The target is a bacterial HTH marR-type domain-containing protein.

Target sequence: MPSKTVFYTIEKTIKSYRKFANHNFLKVVDDITIDQKLILQYLNSFPELNQKEIAELVFKDNASLTRMIDLMVNKQFLKRSMNNEDRRRFKIEITPKGKDVLNKLEPVIVANRKKAFSGITEEELIQLDITLNKILSNLK

Starting minibinder sequence: MDYSNMPDEEYEAILKRLRKKMGEKRFKRAMRVIKDLSKKQKKQIIGGFEDLSENLVPEQFNIIIRAAARQVEKIKRQ

The predicted pose of the binder on its target:
Amino acid sequence: MPSKTVFYTIEKTIKSYRKFANHNFLKVVDDITIDQKLILQYLNSFPELNQKEIAELVFKDNASLTRMIDLMVNKQFLKRSMNNEDRRRFKIEITPKGKDVLNKLEPVIVANRKKAFSGITEEELIQLDITLNKILSNLK
Amino acid sequence: MDYSNMPDEEYEAILKRLRKKMGEKRFKRAMRVIKDLSKKQKKQIIGGFEDLSENLVPEQFNIIIRAAARQVEKIKRQ
Repeated sequence: MPSKTVFYTIEKTIKSYRKFANHNFLKVVDDITIDQKLILQYLNSFPELNQKEIAELVFKDNASLTRMIDLMVNKQFLKRSMNNEDRRRFKIEITPKGKDVLNKLEPVIVANRKKAFSGITEEELIQLDITLNKILSNLK
Repeated sequence: MDYSNMPDEEYEAILKRLRKKMGEKRFKRAMRVIKDLSKKQKKQIIGGFEDLSENLVPEQFNIIIRAAARQVEKIKRQ
């Protein structure tokens, strides 16, 4: 019965997609994950995002996000500096290497979504989104 | 990415899509945030909204609108 099993299917779907996407990213860019790509996209579009906002956007607590940002700084995708206006806050910036990674990933991102949604109609995706948002609303 | 030189027709199409994605109330708030910027500056911010919109549920746009407001304040002080 879907009412007893659907959360298993949802979890398996997202875990499978993340593995699929990460595998395809590694064909083009060394040592990148879907979460790291998402963080690059956010900071490239909105440099003013702070760490708490980024953590909320990627569904991570602050400690988990700090560890991921440390990894990305070590890979030179990001740089961290002292915030001149608030020394207790970091300024996190995308680097030229991080921007180059995003550019290389663009066609892979498109291909990944096309593959994942093959044989699925726009109406089916709309209904799925509506249903998932109803579930999310009930959990608040 | 640099959206500042996108054609006006593309910009207007993006606005229509964003209005549907984030809802009327959030869209009006976003438009108020950028109202005093140049067209190139508006295009840059709205392009960023569109680029991220595929990865956001409607309520997450509140986070992006707040970030855009801070970015606009920096632009106005330059």

All structures and binding outcomes here come from computed predictions rather than measurements.

Against the starting design, the binder substitution D51->E likely ties on binding. In helix 3, D51 only grazes target S45, whereas the longer glutamate forms a hydrogen bond with it, and binder I64 gains contact with target L49. These additions bring no clear advantage, so the starting design remains the current lead.

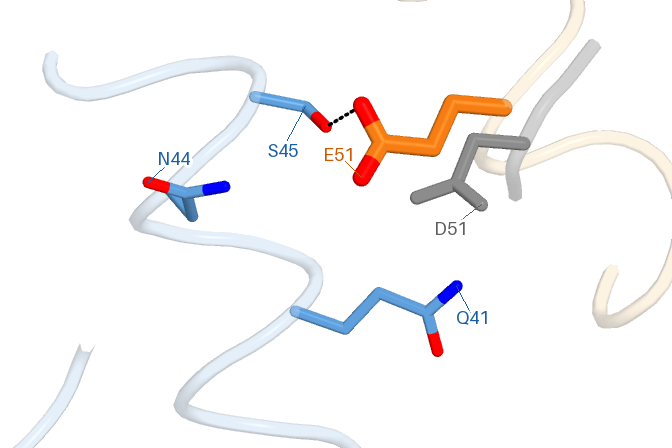
Close-up of D51->E, with the old side chain in gray, the new one in orange, and target Q41, N44 and S45 in blue. Each close-up shows one of several predicted models, with close polar atoms joined by dashes; some don't hold up in repeat predictions, and the text doesn't count them.

A67->H is predicted to leave binding to the target unchanged. The alanine in helix 4 rests against target L49. Histidine also reaches target F46, E48 and E53, hydrogen-bonding to the last. The cost of accommodating a bulky polar ring may offset these contacts, and alanine stays.

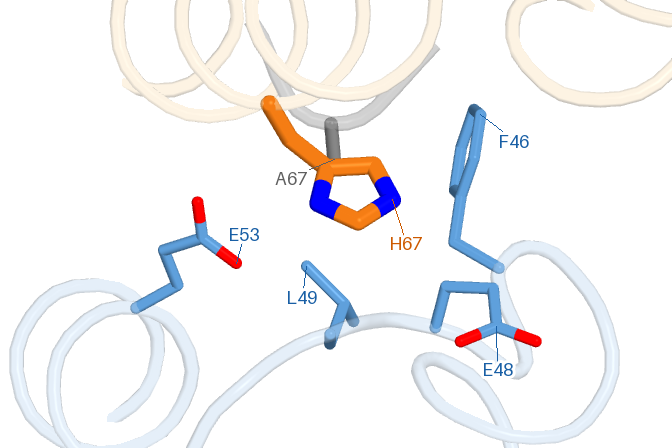
A67->H beside target F46, E48, L49 and E53.

The L56->V variant's engagement with the target likely intensifies. Leucine in this binder loop lies against target Y42, while valine only brushes target Y42 and L57. However, the backbone of neighboring binder N55 gains a hydrogen bond to Y42, suggesting that the shorter side chain lets the loop settle more favorably. This design becomes the current lead.

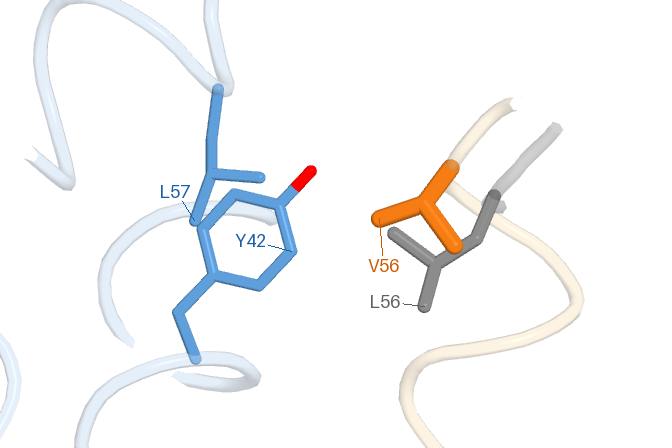
L56->V with target Y42 and L57.

E59->K is expected to make the binder hold the target less well. In helix 4, E59 forms a salt bridge with target K140. Lysine replaces that attraction with two nearby positive charges, which probably explains the loss. Glutamate is retained.

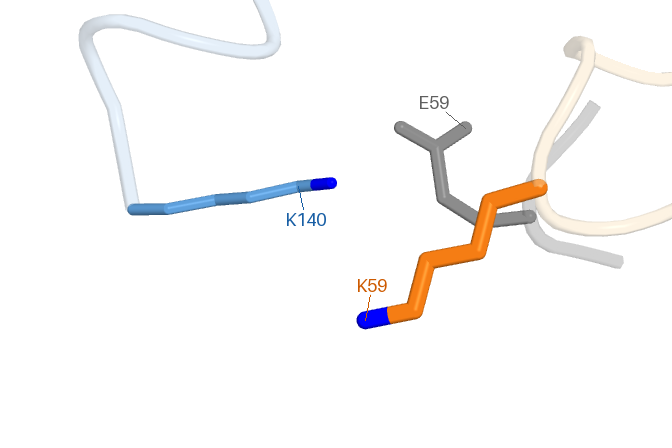
E59->K next to target K140.

Predicted binding after F49->Y is weaker. The phenylalanine in helix 3 sits against target F46, but tyrosine makes only glancing contact, and the hydrogen bond from the binder N55 backbone to target Y42 disappears. The added hydroxyl may disturb the fit between the rings, so F49 stays.

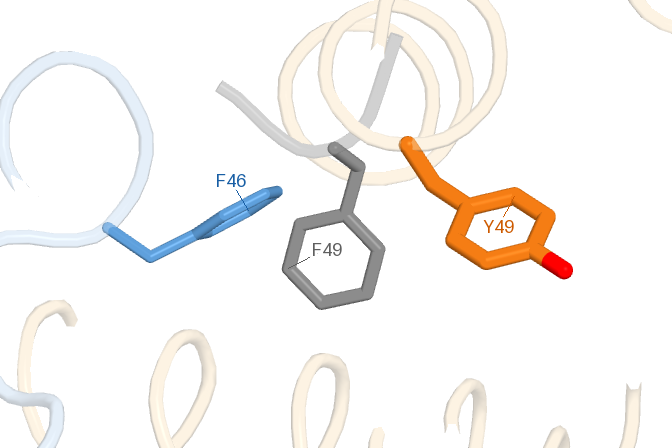
F49->Y alongside target F46.

Against the current lead, I63->K likely loses on binding. From helix 4, isoleucine contacts target E53, E56 and L57. Lysine gains a salt bridge to E56 but gives up E53. A branched nonpolar side chain seems to suit the surface around target L57 better than a flexible charged one, and the lead is unchanged.

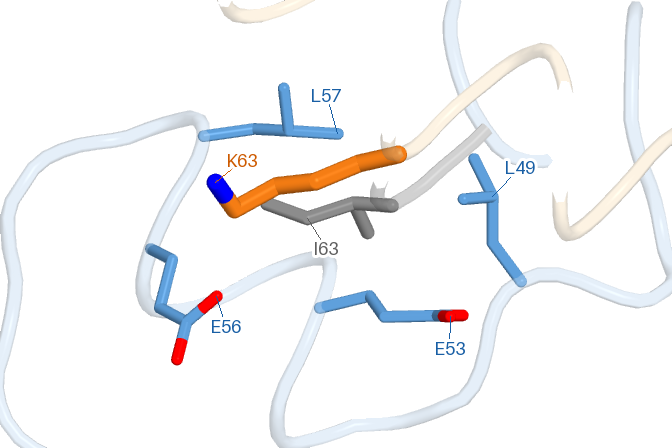
I63->K among target L49, E53, E56 and L57.

L52->G greatly weakens modelled binding. This helix 3 leucine covers target Y42, S45 and F46, a surface that glycine scarcely reaches. The binder shifts on the target, losing the hydrogen bond from its N55 backbone to target Y42 and the salt bridge from its E59 to target K140. Removing the side chain probably removes a hydrophobic anchor and may also loosen the helix. The design is set aside.

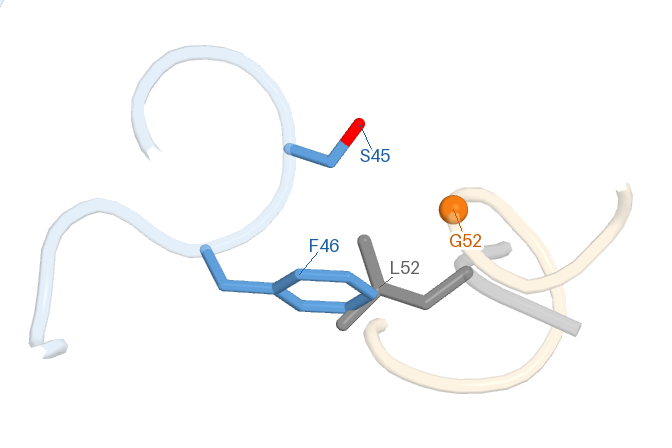
L52->G near target S45 and F46, with the old binder overlaid on the new pose.

With N55->L, engagement with the target likely grows stronger. The loop asparagine contacts target L38 and Y42. Leucine keeps both, preserves the backbone hydrogen bond to Y42 and adds contact with target Q41. A nonpolar side chain is plausibly a better partner for the target's leucine and aromatic ring. The current lead now carries N55->L/L56->V.

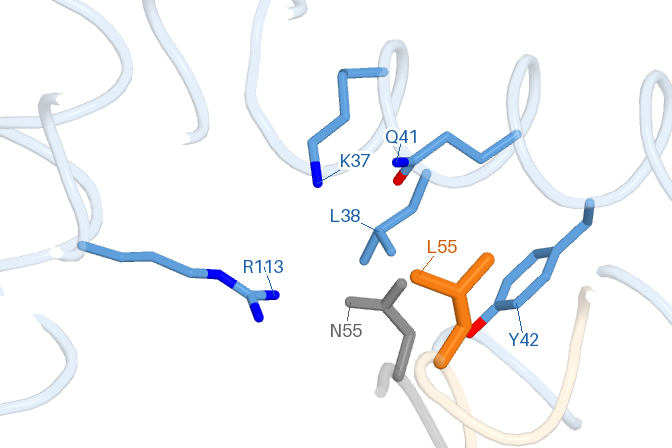
N55->L with target K37, L38, Q41, Y42 and R113.

I63->V is predicted to make no difference to how well the binder holds the target. Valine meets the same target residues as isoleucine, E53, E56 and L57, so the extra carbon appears dispensable. The lead keeps I63.

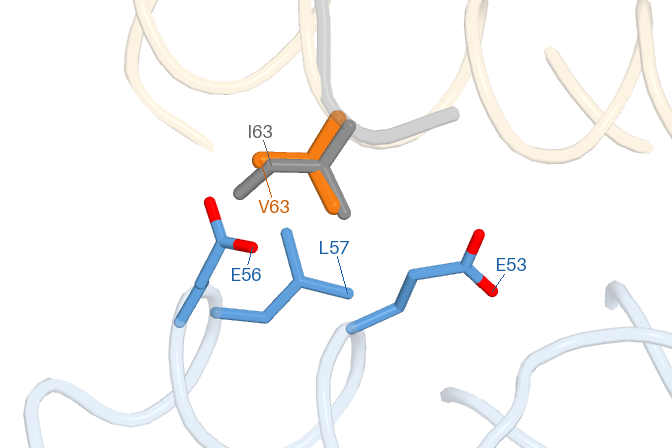
I63->V facing target E53, E56 and L57.

Computed binding after L52->V is stronger. Valine gives up leucine's contact with target S45 but retains target Y42 and F46. Elsewhere, binder E54 gains a salt bridge to target R113, binder Q60 a hydrogen bond to the target E56 backbone, and binder I64 contact with target L57, although binder R66 loses its salt bridge to E56. A more compact anchor may let the surrounding interface fit better. The current lead becomes L52->V/N55->L/L56->V.

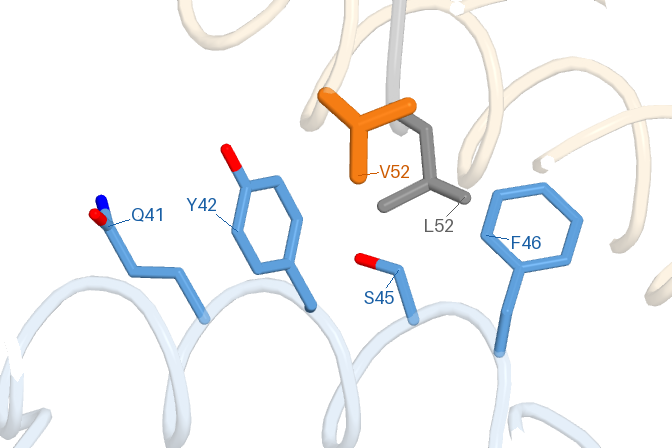
L52->V beside target Q41, Y42, S45 and F46.

Against this new lead, F49->V likely loses on binding by a wide margin. Both side chains touch target F46, but a small branched group probably cannot replace the broad face of an aromatic ring. Binder R70 also loses its packing against target E48. Phenylalanine is kept.

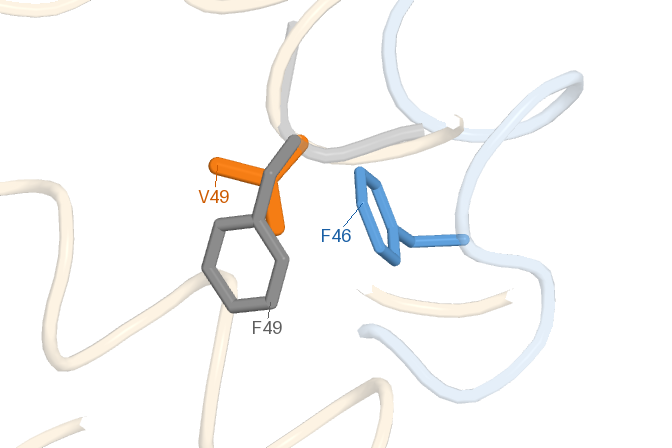
F49->V next to target F46.

Q71->Y is predicted to weaken binding to the target. Either residue at this helix 4 position lies against target E48, so the local contact does not explain the result. The cause may lie farther away, since binder V52 loses target F46, binder E54 its salt bridge to target R113, and binder Q60 its hydrogen bond to the target E56 backbone. Q71 stays.

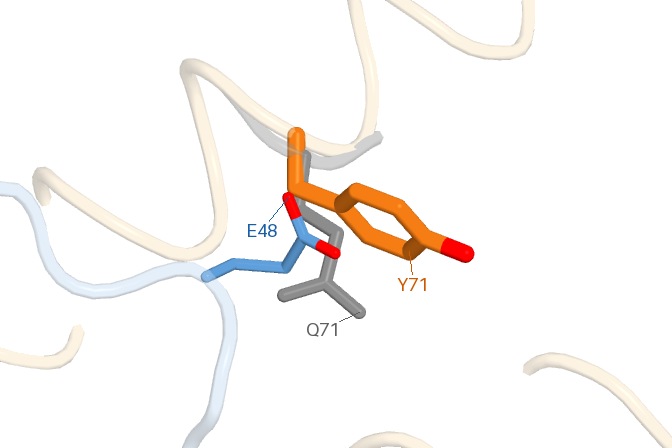
Q71->Y near target E48, with the old binder overlaid on the new pose.

When I63->K is made in the current lead, engagement with the target likely fades. Lysine keeps isoleucine's contacts with target E53 and L57 and adds a salt bridge to target E56, while binder Q60 loses its hydrogen bond to that residue's backbone. Because E53 contact survives this time, the cost of partly burying a charge better fits both lysine designs. Isoleucine remains.

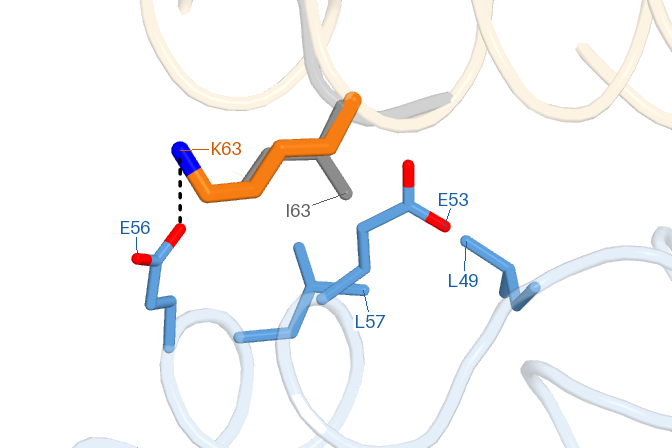
I63->K with target L49, E53, E56 and L57.

R70->F is expected to make the design a poorer binder. In helix 4, arginine lies along target E48, hydrogen-bonds to its backbone and forms a salt bridge with target E53. Phenylalanine preserves only the packing. This acidic patch appears to favor a positively charged hydrogen-bond donor, and R70 is retained.

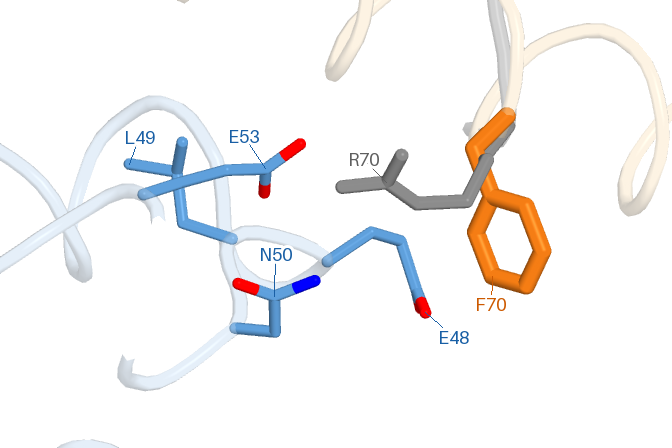
R70->F among target E48, L49, N50 and E53.

Predicted binding after E54->D is about the same. The loop glutamate forms a salt bridge with target R113, which the shorter aspartate hardly reaches. That pairing therefore seems to contribute little, perhaps because water competes for both charges. The lead keeps E54.

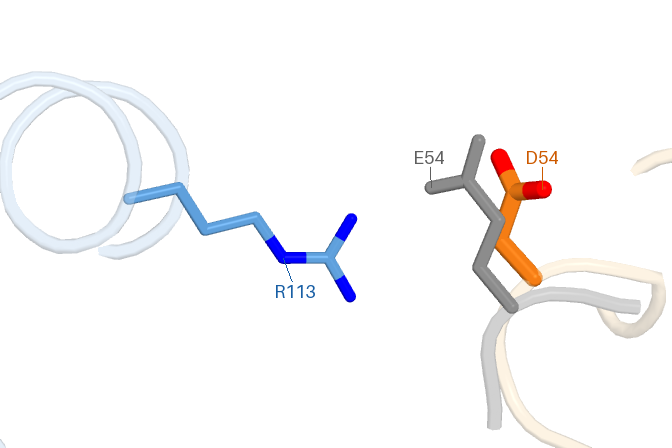
E54->D beside target R113.

Compared with the current lead, A67->Q likely loses heavily on binding. Glutamine adds target F46 and E48 to alanine's contact with target L49, but binder A68 loses its packing against F46 and binder R70 its packing against E48. Size alone is an unlikely cause, since histidine is tolerated in the starting design. Glutamine may instead displace its neighbors in a way that histidine does not. Alanine stays.

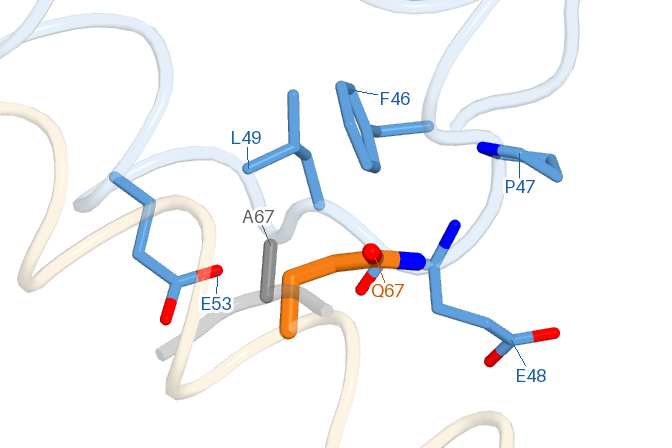
A67->Q with target F46, P47, E48, L49 and E53.

V52->A sharply weakens computed binding. Valine spans target Y42 and F46, whereas alanine leaves both rings and only skims target S45. Binder Q60 and I64 also lose contact with target F59 and L57, respectively. As with glycine, there is probably too little nonpolar bulk to anchor helix 3, and V52 is kept.

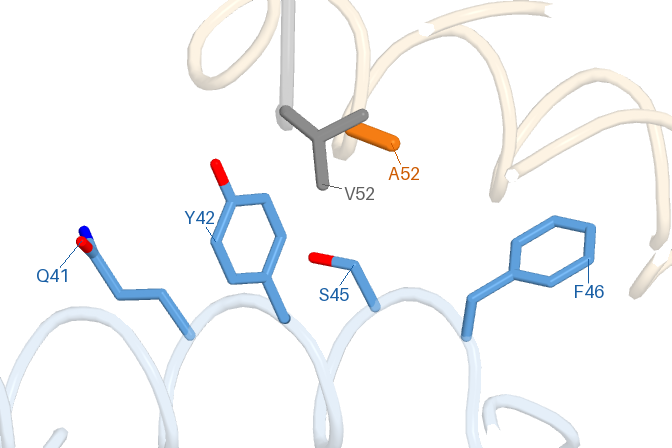
V52->A near target Q41, Y42, S45 and F46.

The F49->M variant's engagement with the target likely diminishes. Methionine is hydrophobic and, like phenylalanine, touches target F46, but it is flexible and lacks a flat ring. Together with the tyrosine and valine designs, this suggests a preference for an unsubstituted aromatic ring. F49 remains.

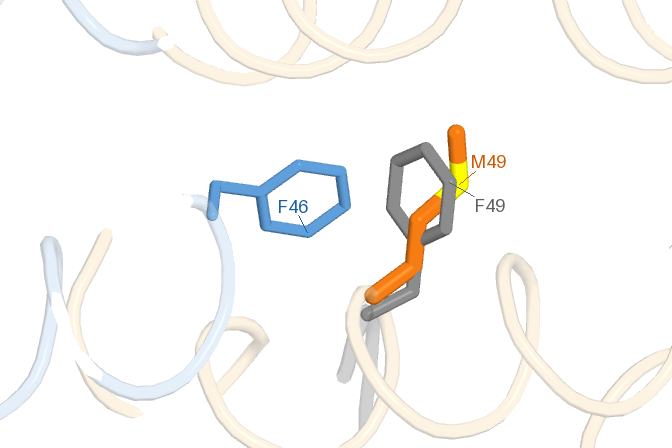
F49->M alongside target F46.

L55->V is predicted to leave the binder holding the target about as well as before. Valine retains leucine's contacts with target L38, Q41 and Y42, including the backbone hydrogen bond, and the backbone of binder D51 gains a hydrogen bond to Q41. Either aliphatic side chain appears sufficient, so the lead is unchanged.

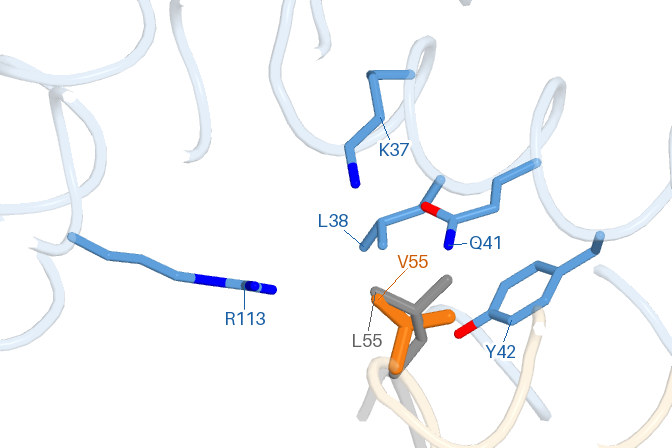
L55->V among target K37, L38, Q41, Y42 and R113.

The best design overall carries L52->V/N55->L/L56->V. Its interface is modelled with confidence, and it is predicted to bind far better than the starting design.

Final sequence: MDYSNMPDEEYEAILKRLRKKMGEKRFKRAMRVIKDLSKKQKKQIIGGFEDVSELVVPEQFNIIIRAAARQVEKIKRQ

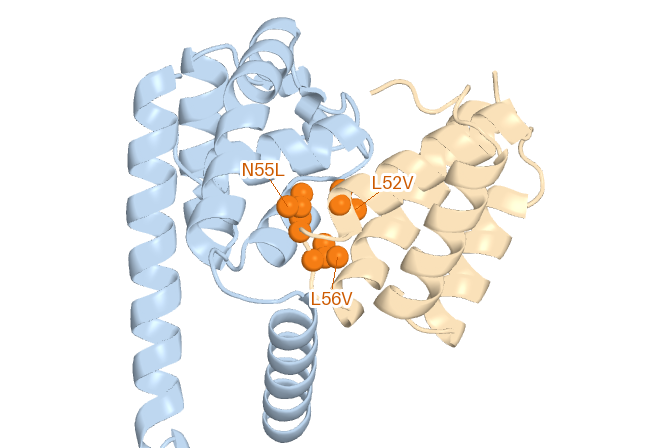
The whole final complex, with the target in pale blue, the binder in pale orange, and side chains that differ from the start as orange spheres.

The predictions favor a binder that covers target Y42 and F46 with well-fitted nonpolar side chains. Binder position 49 does best with phenylalanine, ahead of tyrosine or methionine and far ahead of valine. Position 52 prefers valine to leucine, while alanine and glycine are very costly. In the binder loop, the favored arrangement is leucine or valine at 55, with its backbone hydrogen-bonded to target Y42, and valine at 56.

Along binder helix 4, the predictions favor glutamate at 59 opposite target K140, isoleucine or valine at 63 against target L57, and arginine at 70 to engage target E48 and E53. Alanine suffices at binder position 67, and glutamine is preferred to tyrosine at 71. They argue against lysine at 59 or 63, glutamine at 67 and phenylalanine at 70. An extra hydrogen bond or salt bridge does not by itself improve predicted binding to this target, where the gains come from adjusting the nonpolar side chains around its Y42.